The target is a bacterial DUF4178 domain-containing protein, or possibly one domain of it: MKKEVHCPSCGAPVVFQSAASVLAVCEYCGSTLVRHDLDLENVGKMAQLQADGSPLQLRAEGRYRGDSFTVVGRIQLRFEKGLWNEWHLLFNDQRSGWLGEAAGIYAVSFLSEVKEGIPKFEALHPGQAVILRKASYEVINVEKAFCIGGEGELPFEIGPGYEAPVADLAGPGRQFATLDYSEDPPLIYMGEYAEFEELHLSGLKEFDGW

The starting design is a minibinder of 65 residues: MLTFQEVYDNLVDAIFKIWGEFLEARKNAPSKKDAKEAYRIHKVKKDGAFDTFMAGLEAPREAKR

In silico complex, binder last:
Amino acid sequence: MKKEVHCPSCGAPVVFQSAASVLAVCEYCGSTLVRHDLDLENVGKMAQLQADGSPLQLRAEGRYRGDSFTVVGRIQLRFEKGLWNEWHLLFNDQRSGWLGEAAGIYAVSFLSEVKEGIPKFEALHPGQAVILRKASYEVINVEKAFCIGGEGELPFEIGPGYEAPVADLAGPGRQFATLDYSEDPPLIYMGEYAEFEELHLSGLKEFDGW
Amino acid sequence: MLTFQEVYDNLVDAIFKIWGEFLEARKNAPSKKDAKEAYRIHKVKKDGAFDTFMAGLEAPREAKR
């Protein structure tokens, strides 16, 4: 269900495409807006997004395992070696998903209800085994991600300077998981690496018709 | 013998380097045909970087032959 409200800073219409979204960046003035039922609160502005060569943009469309999605939001993050994006995907069945993107590498993931066997962040190290849903994952990266900014709509609140302790895990085959320790208990995202062409993307920036 | 973290760091360094090379090649491409070729080369290099990463993950678990 789509809901339309107005930006409290500039008056422009703000349309939430997902009932799960609680944050939107106003397309007109750039204000970060947090939704409280039918009211919007302006919580400031994030830093300007940085050019990273990504072909993706808001309102791009694609498919994952036969299910169609629209790109409705983005978070750009910085880690030691570069930039990455987490694109908020809204599927036709109203699921929220995430398309991780760094330097032409893609992964699709979804929030999981797994709650067991999650080590404390301070105990994690690369090479460590973690069991999720009875499958063995291996910790491949542990660091604190720094949010540069975002656009569109998101299903959680973030603000300027948001920082999350995260661990990336590789499972069997192309399986992938991320442990997000910004909450207690941690948020667990599970999914898989995907080739760019497998997503059947359209509505891209300079790459329409690729 | 490289540690797990070193193998991963090498992959990340490689994929960002390969991406930067692609963006520069695309920026300088004189035609769409040349830009498509730059993308093809990028994919080949990316696939090679992942092959090296996978080989490196196996090395810490087994003796080199």

The binder lays two helices across strands and loops of the target. The site offers nonpolar side chains (Ile105, Ile140), small residues with exposed backbone (Gly53, Ala103, Gly104), positive Lys81 and negative Glu138, Glu195 and Glu197. All structures and binding effects here are predicted by computation, not measured in a laboratory.

Each round mutates the parent, meaning the best design so far. Mutated positions always belong to the binder.

Problem: Round 1 changes Leu23 to Phe. This first-helix leucine rests against the target's Gly53. What does an aromatic ring do here?

Solution: Computed binding goes down sharply, and the binder can no longer be placed reliably. Glycine lets a neighbor come close to the backbone, so the ring may be too bulky. The parent stays.

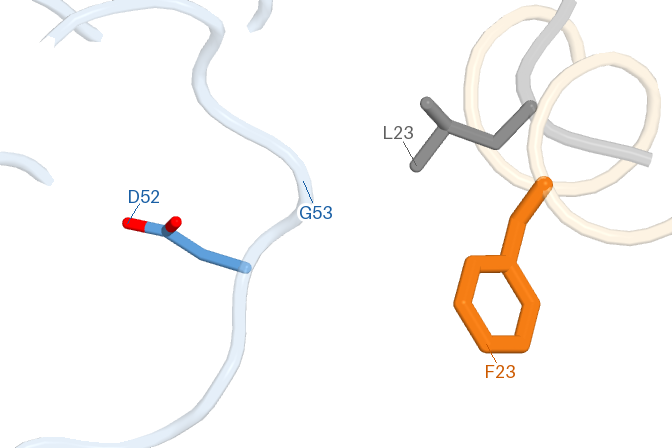
Leu23 to Phe near target Asp52 and Gly53, with the old side chain gray, the new one orange and target residues blue. Throughout, dashed lines are the polar contacts of just the one model drawn; the text follows the consensus of the predictions, so the two can differ.

Problem: Round 2 changes Val12 to His and Trp19 to Asn, both in the first helix. Val12 touches target Phe79 and Lys81. Trp19 hydrogen-bonds to the backbone of target Asp52 and lies against Gly53, Ala103 and Gly104. How do polar replacements fare?

Solution: The variant is expected to be a much weaker binder and is discarded. Its position on the target is uncertain. Asparagine probably cannot replace tryptophan's broad surface, though the histidine may share the blame.

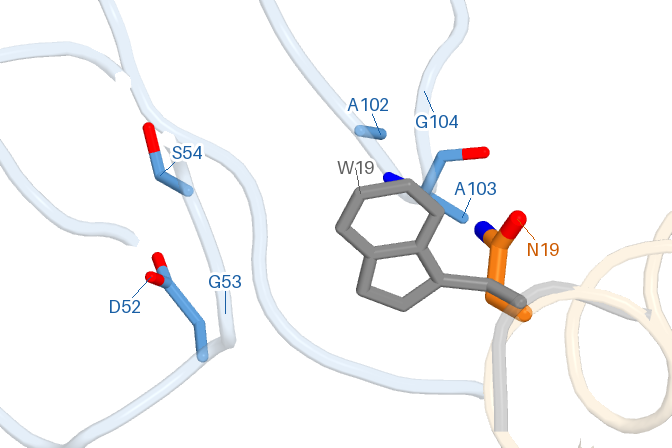
Trp19 to Asn, overlaid on the parent's pose, near target Asp52, Gly53, Ala103 and Gly104.

Problem: Round 3 changes Leu23 to Ser. How does a small, polar residue do where leucine meets target Gly53?

Solution: Computed binding goes down, so leucine remains. Serine only grazes Gly53. Elsewhere, binder Tyr39 settles against target Glu197, while binder Gln5 leaves target Pro126. Together with the phenylalanine result, this suggests a spot suited to a medium-sized nonpolar side chain.

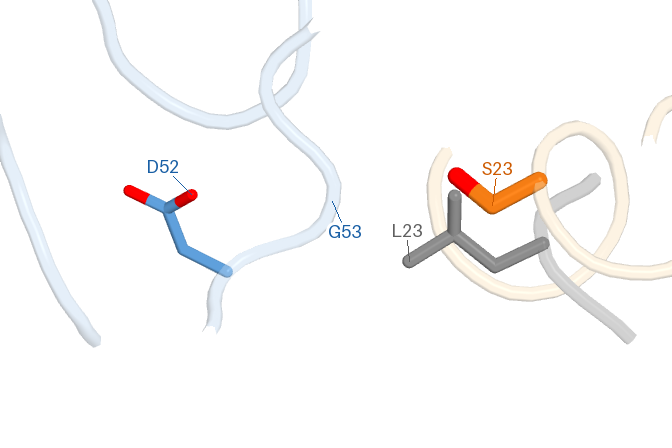
Leu23 to Ser beside target Asp52 and Gly53.

Problem: Round 4 changes Tyr8 to Trp in the first helix, where tyrosine lies over target Ile140 and Asn141. Does ring size matter?

Solution: Predicted binding holds steady, and the parent is retained. Tryptophan covers the same residues, and binder Phe22 now meets target Trp210. Either ring seems to serve.

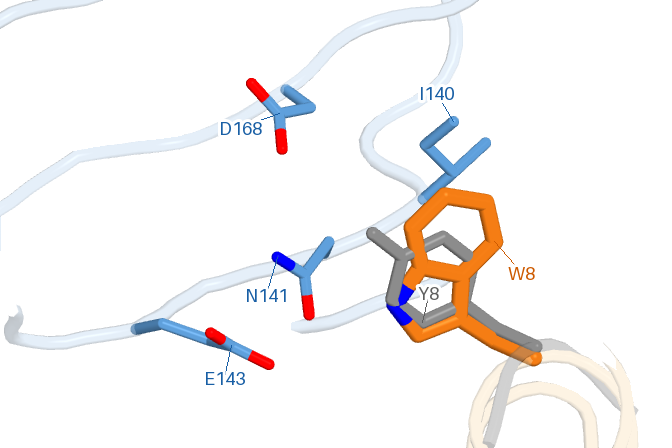
Tyr8 to Trp near target Ile140 and Asn141.

Problem: Round 5 changes Asp9 to Ser. The first-helix aspartate leans on target Lys81. What follows from removing its charge?

Solution: Computed binding hardly moves, so Asp9 stays. Serine hydrogen-bonds to Lys81, and binder Trp19 and Phe22 touch target Trp210. The charge may be dispensable because binder Asp13 already forms a salt bridge, a pairing of opposite charges, with that lysine.

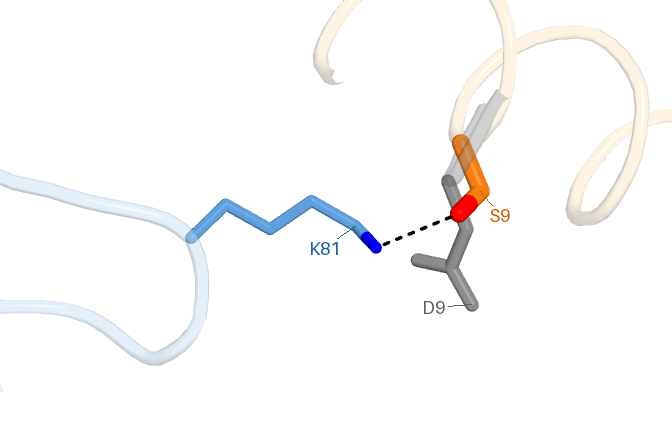
Asp9 to Ser beside target Lys81.

Problem: Round 6 changes Leu23 to Glu and Arg26 to Lys. Leu23 meets target Gly53, and Arg26, a turn farther along, lies against target Phe207. What is the combined effect?

Solution: Computed binding goes down steeply, no dependable placement emerges, and both mutations are dropped. Glutamate may be unwelcome so near target Asp52, and lysine lacks arginine's flat end for covering a ring. Their effects cannot be separated.

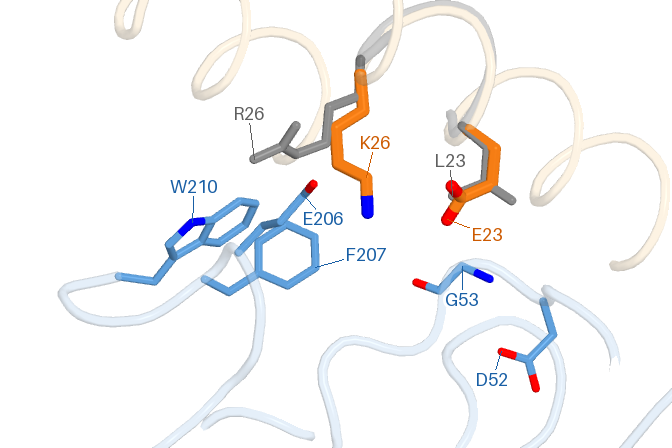
Leu23 to Glu and Arg26 to Lys, overlaid on the parent's pose, near target Asp52, Gly53, Phe207 and Trp210.

Problem: Round 7 changes Arg61 to Trp, late in the second helix. The arginine forms a salt bridge with target Glu138. How much does that pairing matter?

Solution: Predicted binding is about the same, and the parent carries on. Tryptophan finds no lasting partner, while binder Phe22 and Tyr39 nestle against target Trp210 and Glu197, respectively. The bridge may contribute little, or these gains may offset its loss.

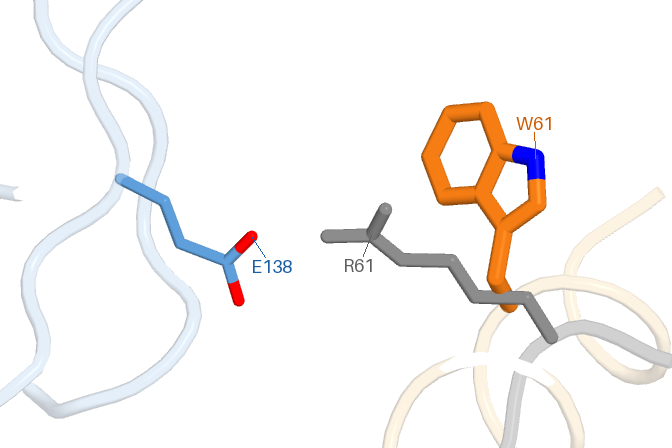
Arg61 to Trp near target Glu138.

Problem: Round 8 changes His42 to Val in the second helix. Histidine just brushes target Ala103. What happens with a smaller, nonpolar residue?

Solution: This variant is expected to be a weaker binder and is set aside. Valine makes no consistent contact, and binder Trp19 loses touch with target Gly53. Bulk at position 42 may help support the packing nearby.

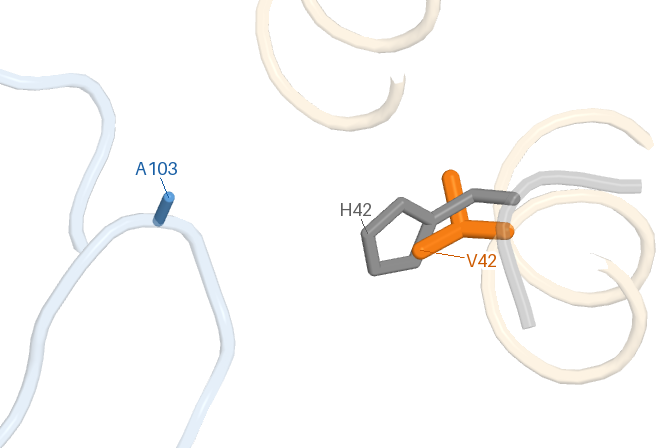
His42 to Val near target Ala103.

Problem: Round 9 changes Arg61 to Ile. How does a branched side chain fare in place of the salt bridge to target Glu138?

Solution: Computed binding stays level, leaving the parent in place. Isoleucine has no steady hold on the target, while binder Trp19 and Phe22 reach target Trp210. Position 61 appears tolerant.

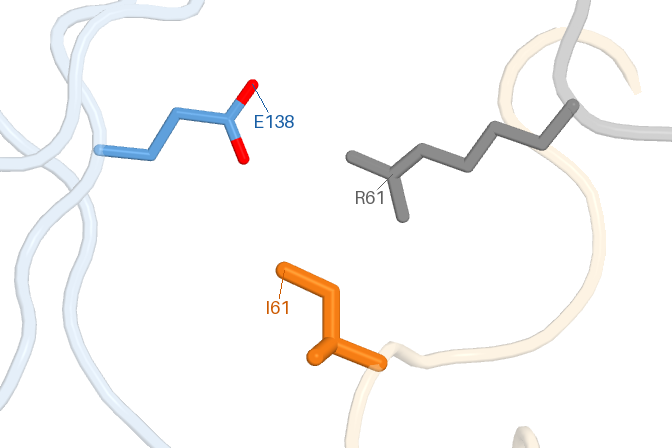
Arg61 to Ile near target Glu138, with the parent overlaid on the new pose.

Problem: Round 10 changes Tyr39 to Phe and Lys46 to Arg in the second helix. Tyr39 hydrogen-bonds to target Glu197, while Lys46 lies along target Ile105 and pairs with Glu195. Do these close substitutes make a difference?

Solution: Predicted binding is essentially unchanged, and neither is adopted. Arginine keeps lysine's contacts, phenylalanine rests on target Phe196, and binder Gln5 slips off target Pro126. Ring packing may compensate for the missing hydrogen bond.

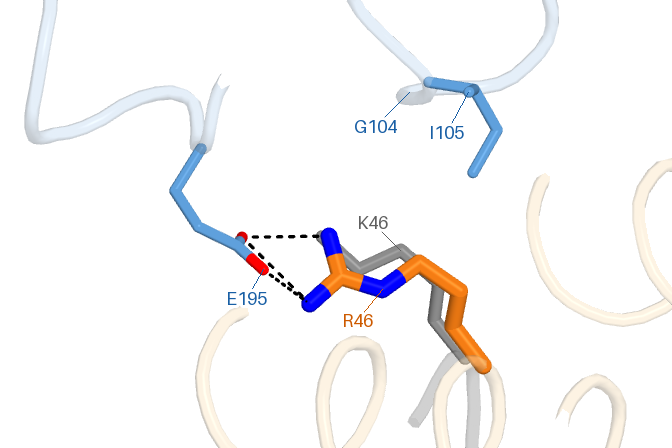
Lys46 to Arg near target Gly104, Ile105 and Glu195.

Problem: Round 11 changes Lys43 to Glu and Lys46 to Arg. These second-helix lysines pair with target Glu197 and Glu195, respectively. What comes of reversing one charge and conserving the other?

Solution: Computed binding goes down, and both lysines stay. Arg46 preserves its contacts, but Glu43 puts a negative charge beside Glu197, which also loses its hydrogen bond from binder Tyr39. The reversal is the likelier cause, although it is not tested alone.

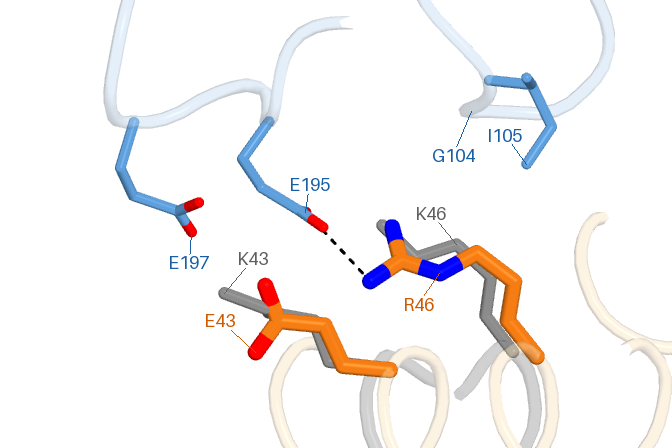
Lys43 to Glu and Lys46 to Arg near target Ile105, Glu195 and Glu197.

Problem: Round 12 changes Val12 to Met and His42 to Trp. Val12 contacts target Phe79 and Lys81, and His42 skims target Ala103. What do larger residues in both helices do?

Solution: The variant is expected to be a much stronger binder and becomes the parent. Met12 lies against Lys81, and Trp42 against target Gly104. Binder Tyr8 gains a hydrogen bond to target Asn141, while binder Ile15 and Phe16 reach target Ala103 and Leu83, respectively. The extra bulk plausibly fills gaps and seats the helices better, but neither mutation can be credited alone.

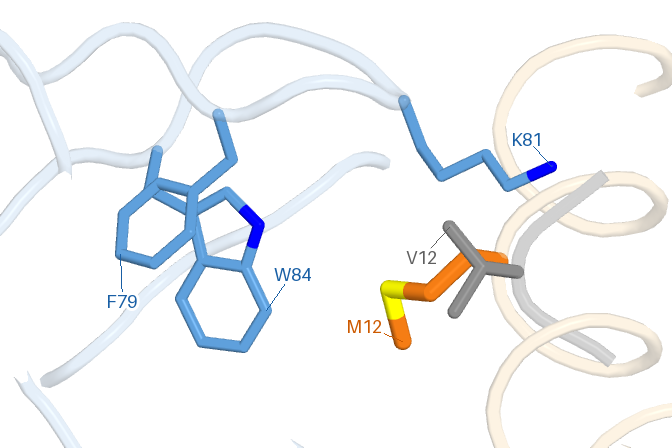
Val12 to Met near target Phe79, Lys81 and Trp84.

Problem: Round 13 changes Val44 to Glu and Ala55 to Asp. Neither second-helix residue regularly touches the target. Does added charge matter here?

Solution: Computed binding goes down, so the pair is rejected. The new residues also lack steady target contacts, leaving the drop unexplained by the interface. Aspartate's poor fit in helices, or extra negative charge near an acidic site, could contribute.

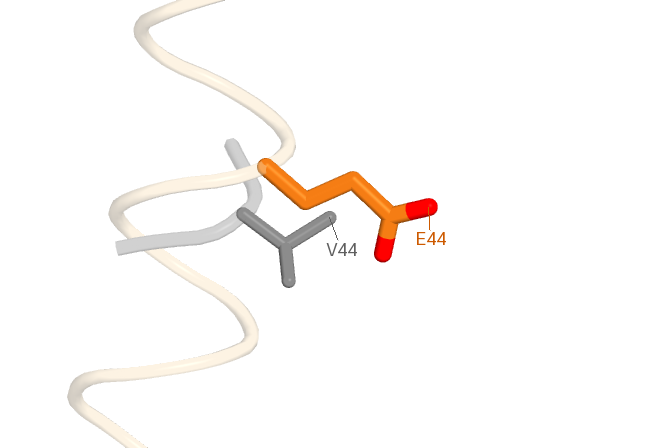
Val44 to Glu, with no target residue near enough to draw.

Problem: Round 14 changes Lys43 to Leu. What happens when a neutral residue replaces the salt bridge to target Glu197?

Solution: A much weaker binder is expected, and Lys43 is kept. Leucine makes no stable target contact, and the contacts that binder Tyr8, Ile15 and Phe16 gained in round 12 disappear. Both replacements at position 43 suggest that its positive charge helps position the binder.

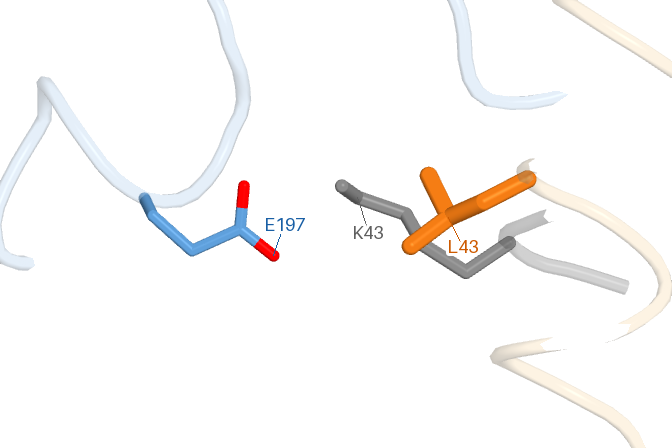
Lys43 to Leu near target Glu197.

Problem: Round 15 changes Pro60 to Ala, late in the second helix, where proline has no steady target contact. What does this swap do?

Solution: Computed binding goes up, and the mutation is kept. Alanine makes no lasting contact either, but binder Lys64 gains a salt bridge to target Glu138. Proline cannot donate a backbone hydrogen bond, so replacing it probably lets the helix continue more regularly and bring Lys64 within reach.

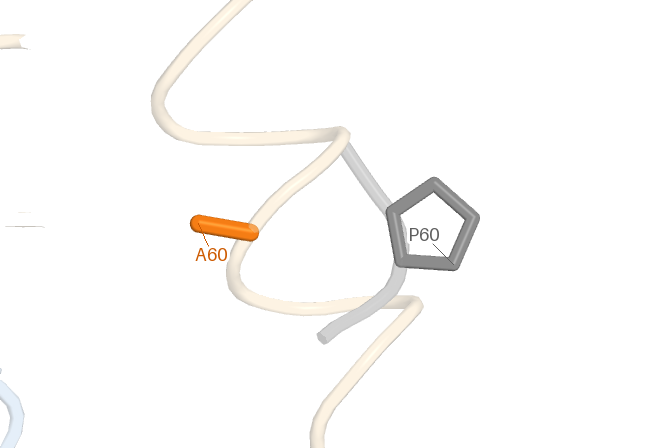
Pro60 to Ala, with the parent overlaid on the new pose and no target residue near enough to draw.

The best design carries Val12 to Met, His42 to Trp and Pro60 to Ala, and is expected to be a much stronger binder than the start: MLTFQEVYDNLMDAIFKIWGEFLEARKNAPSKKDAKEAYRIWKVKKDGAFDTFMAGLEAAREAKR

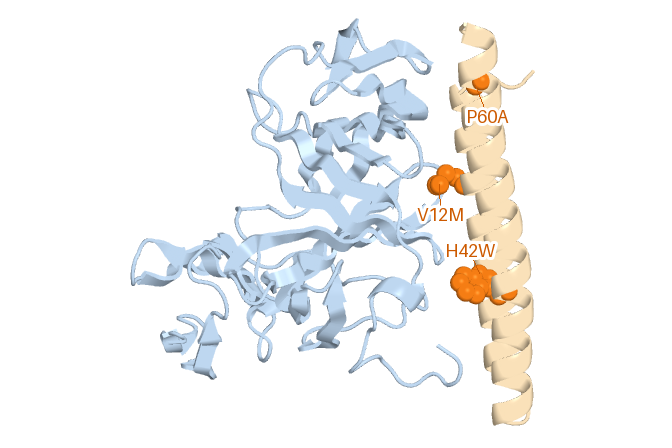
The final complex, with the target pale blue, the binder pale orange and the side chains that differ from the start as orange spheres.

Against this target, the predictions favor close packing around Gly53, Ala103 and Gly104, supplied by the binder's large Trp19 and Trp42 and its medium-sized Leu23. They favor Met12 together with Trp42, with the methionine reaching target Lys81 and Trp84. An aromatic ring at binder position 8 suits target Ile140. Binder Ile15, Phe16 and Phe50 add nonpolar contacts, though they are never varied.

Long, positive side chains at binder positions 43 and 46 suit target Glu197 and Glu195, although the Lys43 bridge is not seen in the final model. A helix-friendly residue at position 60 appears to help Lys64 meet target Glu138, while positions 9 and 61 tolerate the changes tried. The predictions disfavor phenylalanine or serine at 23, valine at 42 and loss of the positive charge at 43, along with the paired polar replacements at 12 and 19, glutamate at 23 with lysine at 26, and acids at both 44 and 55.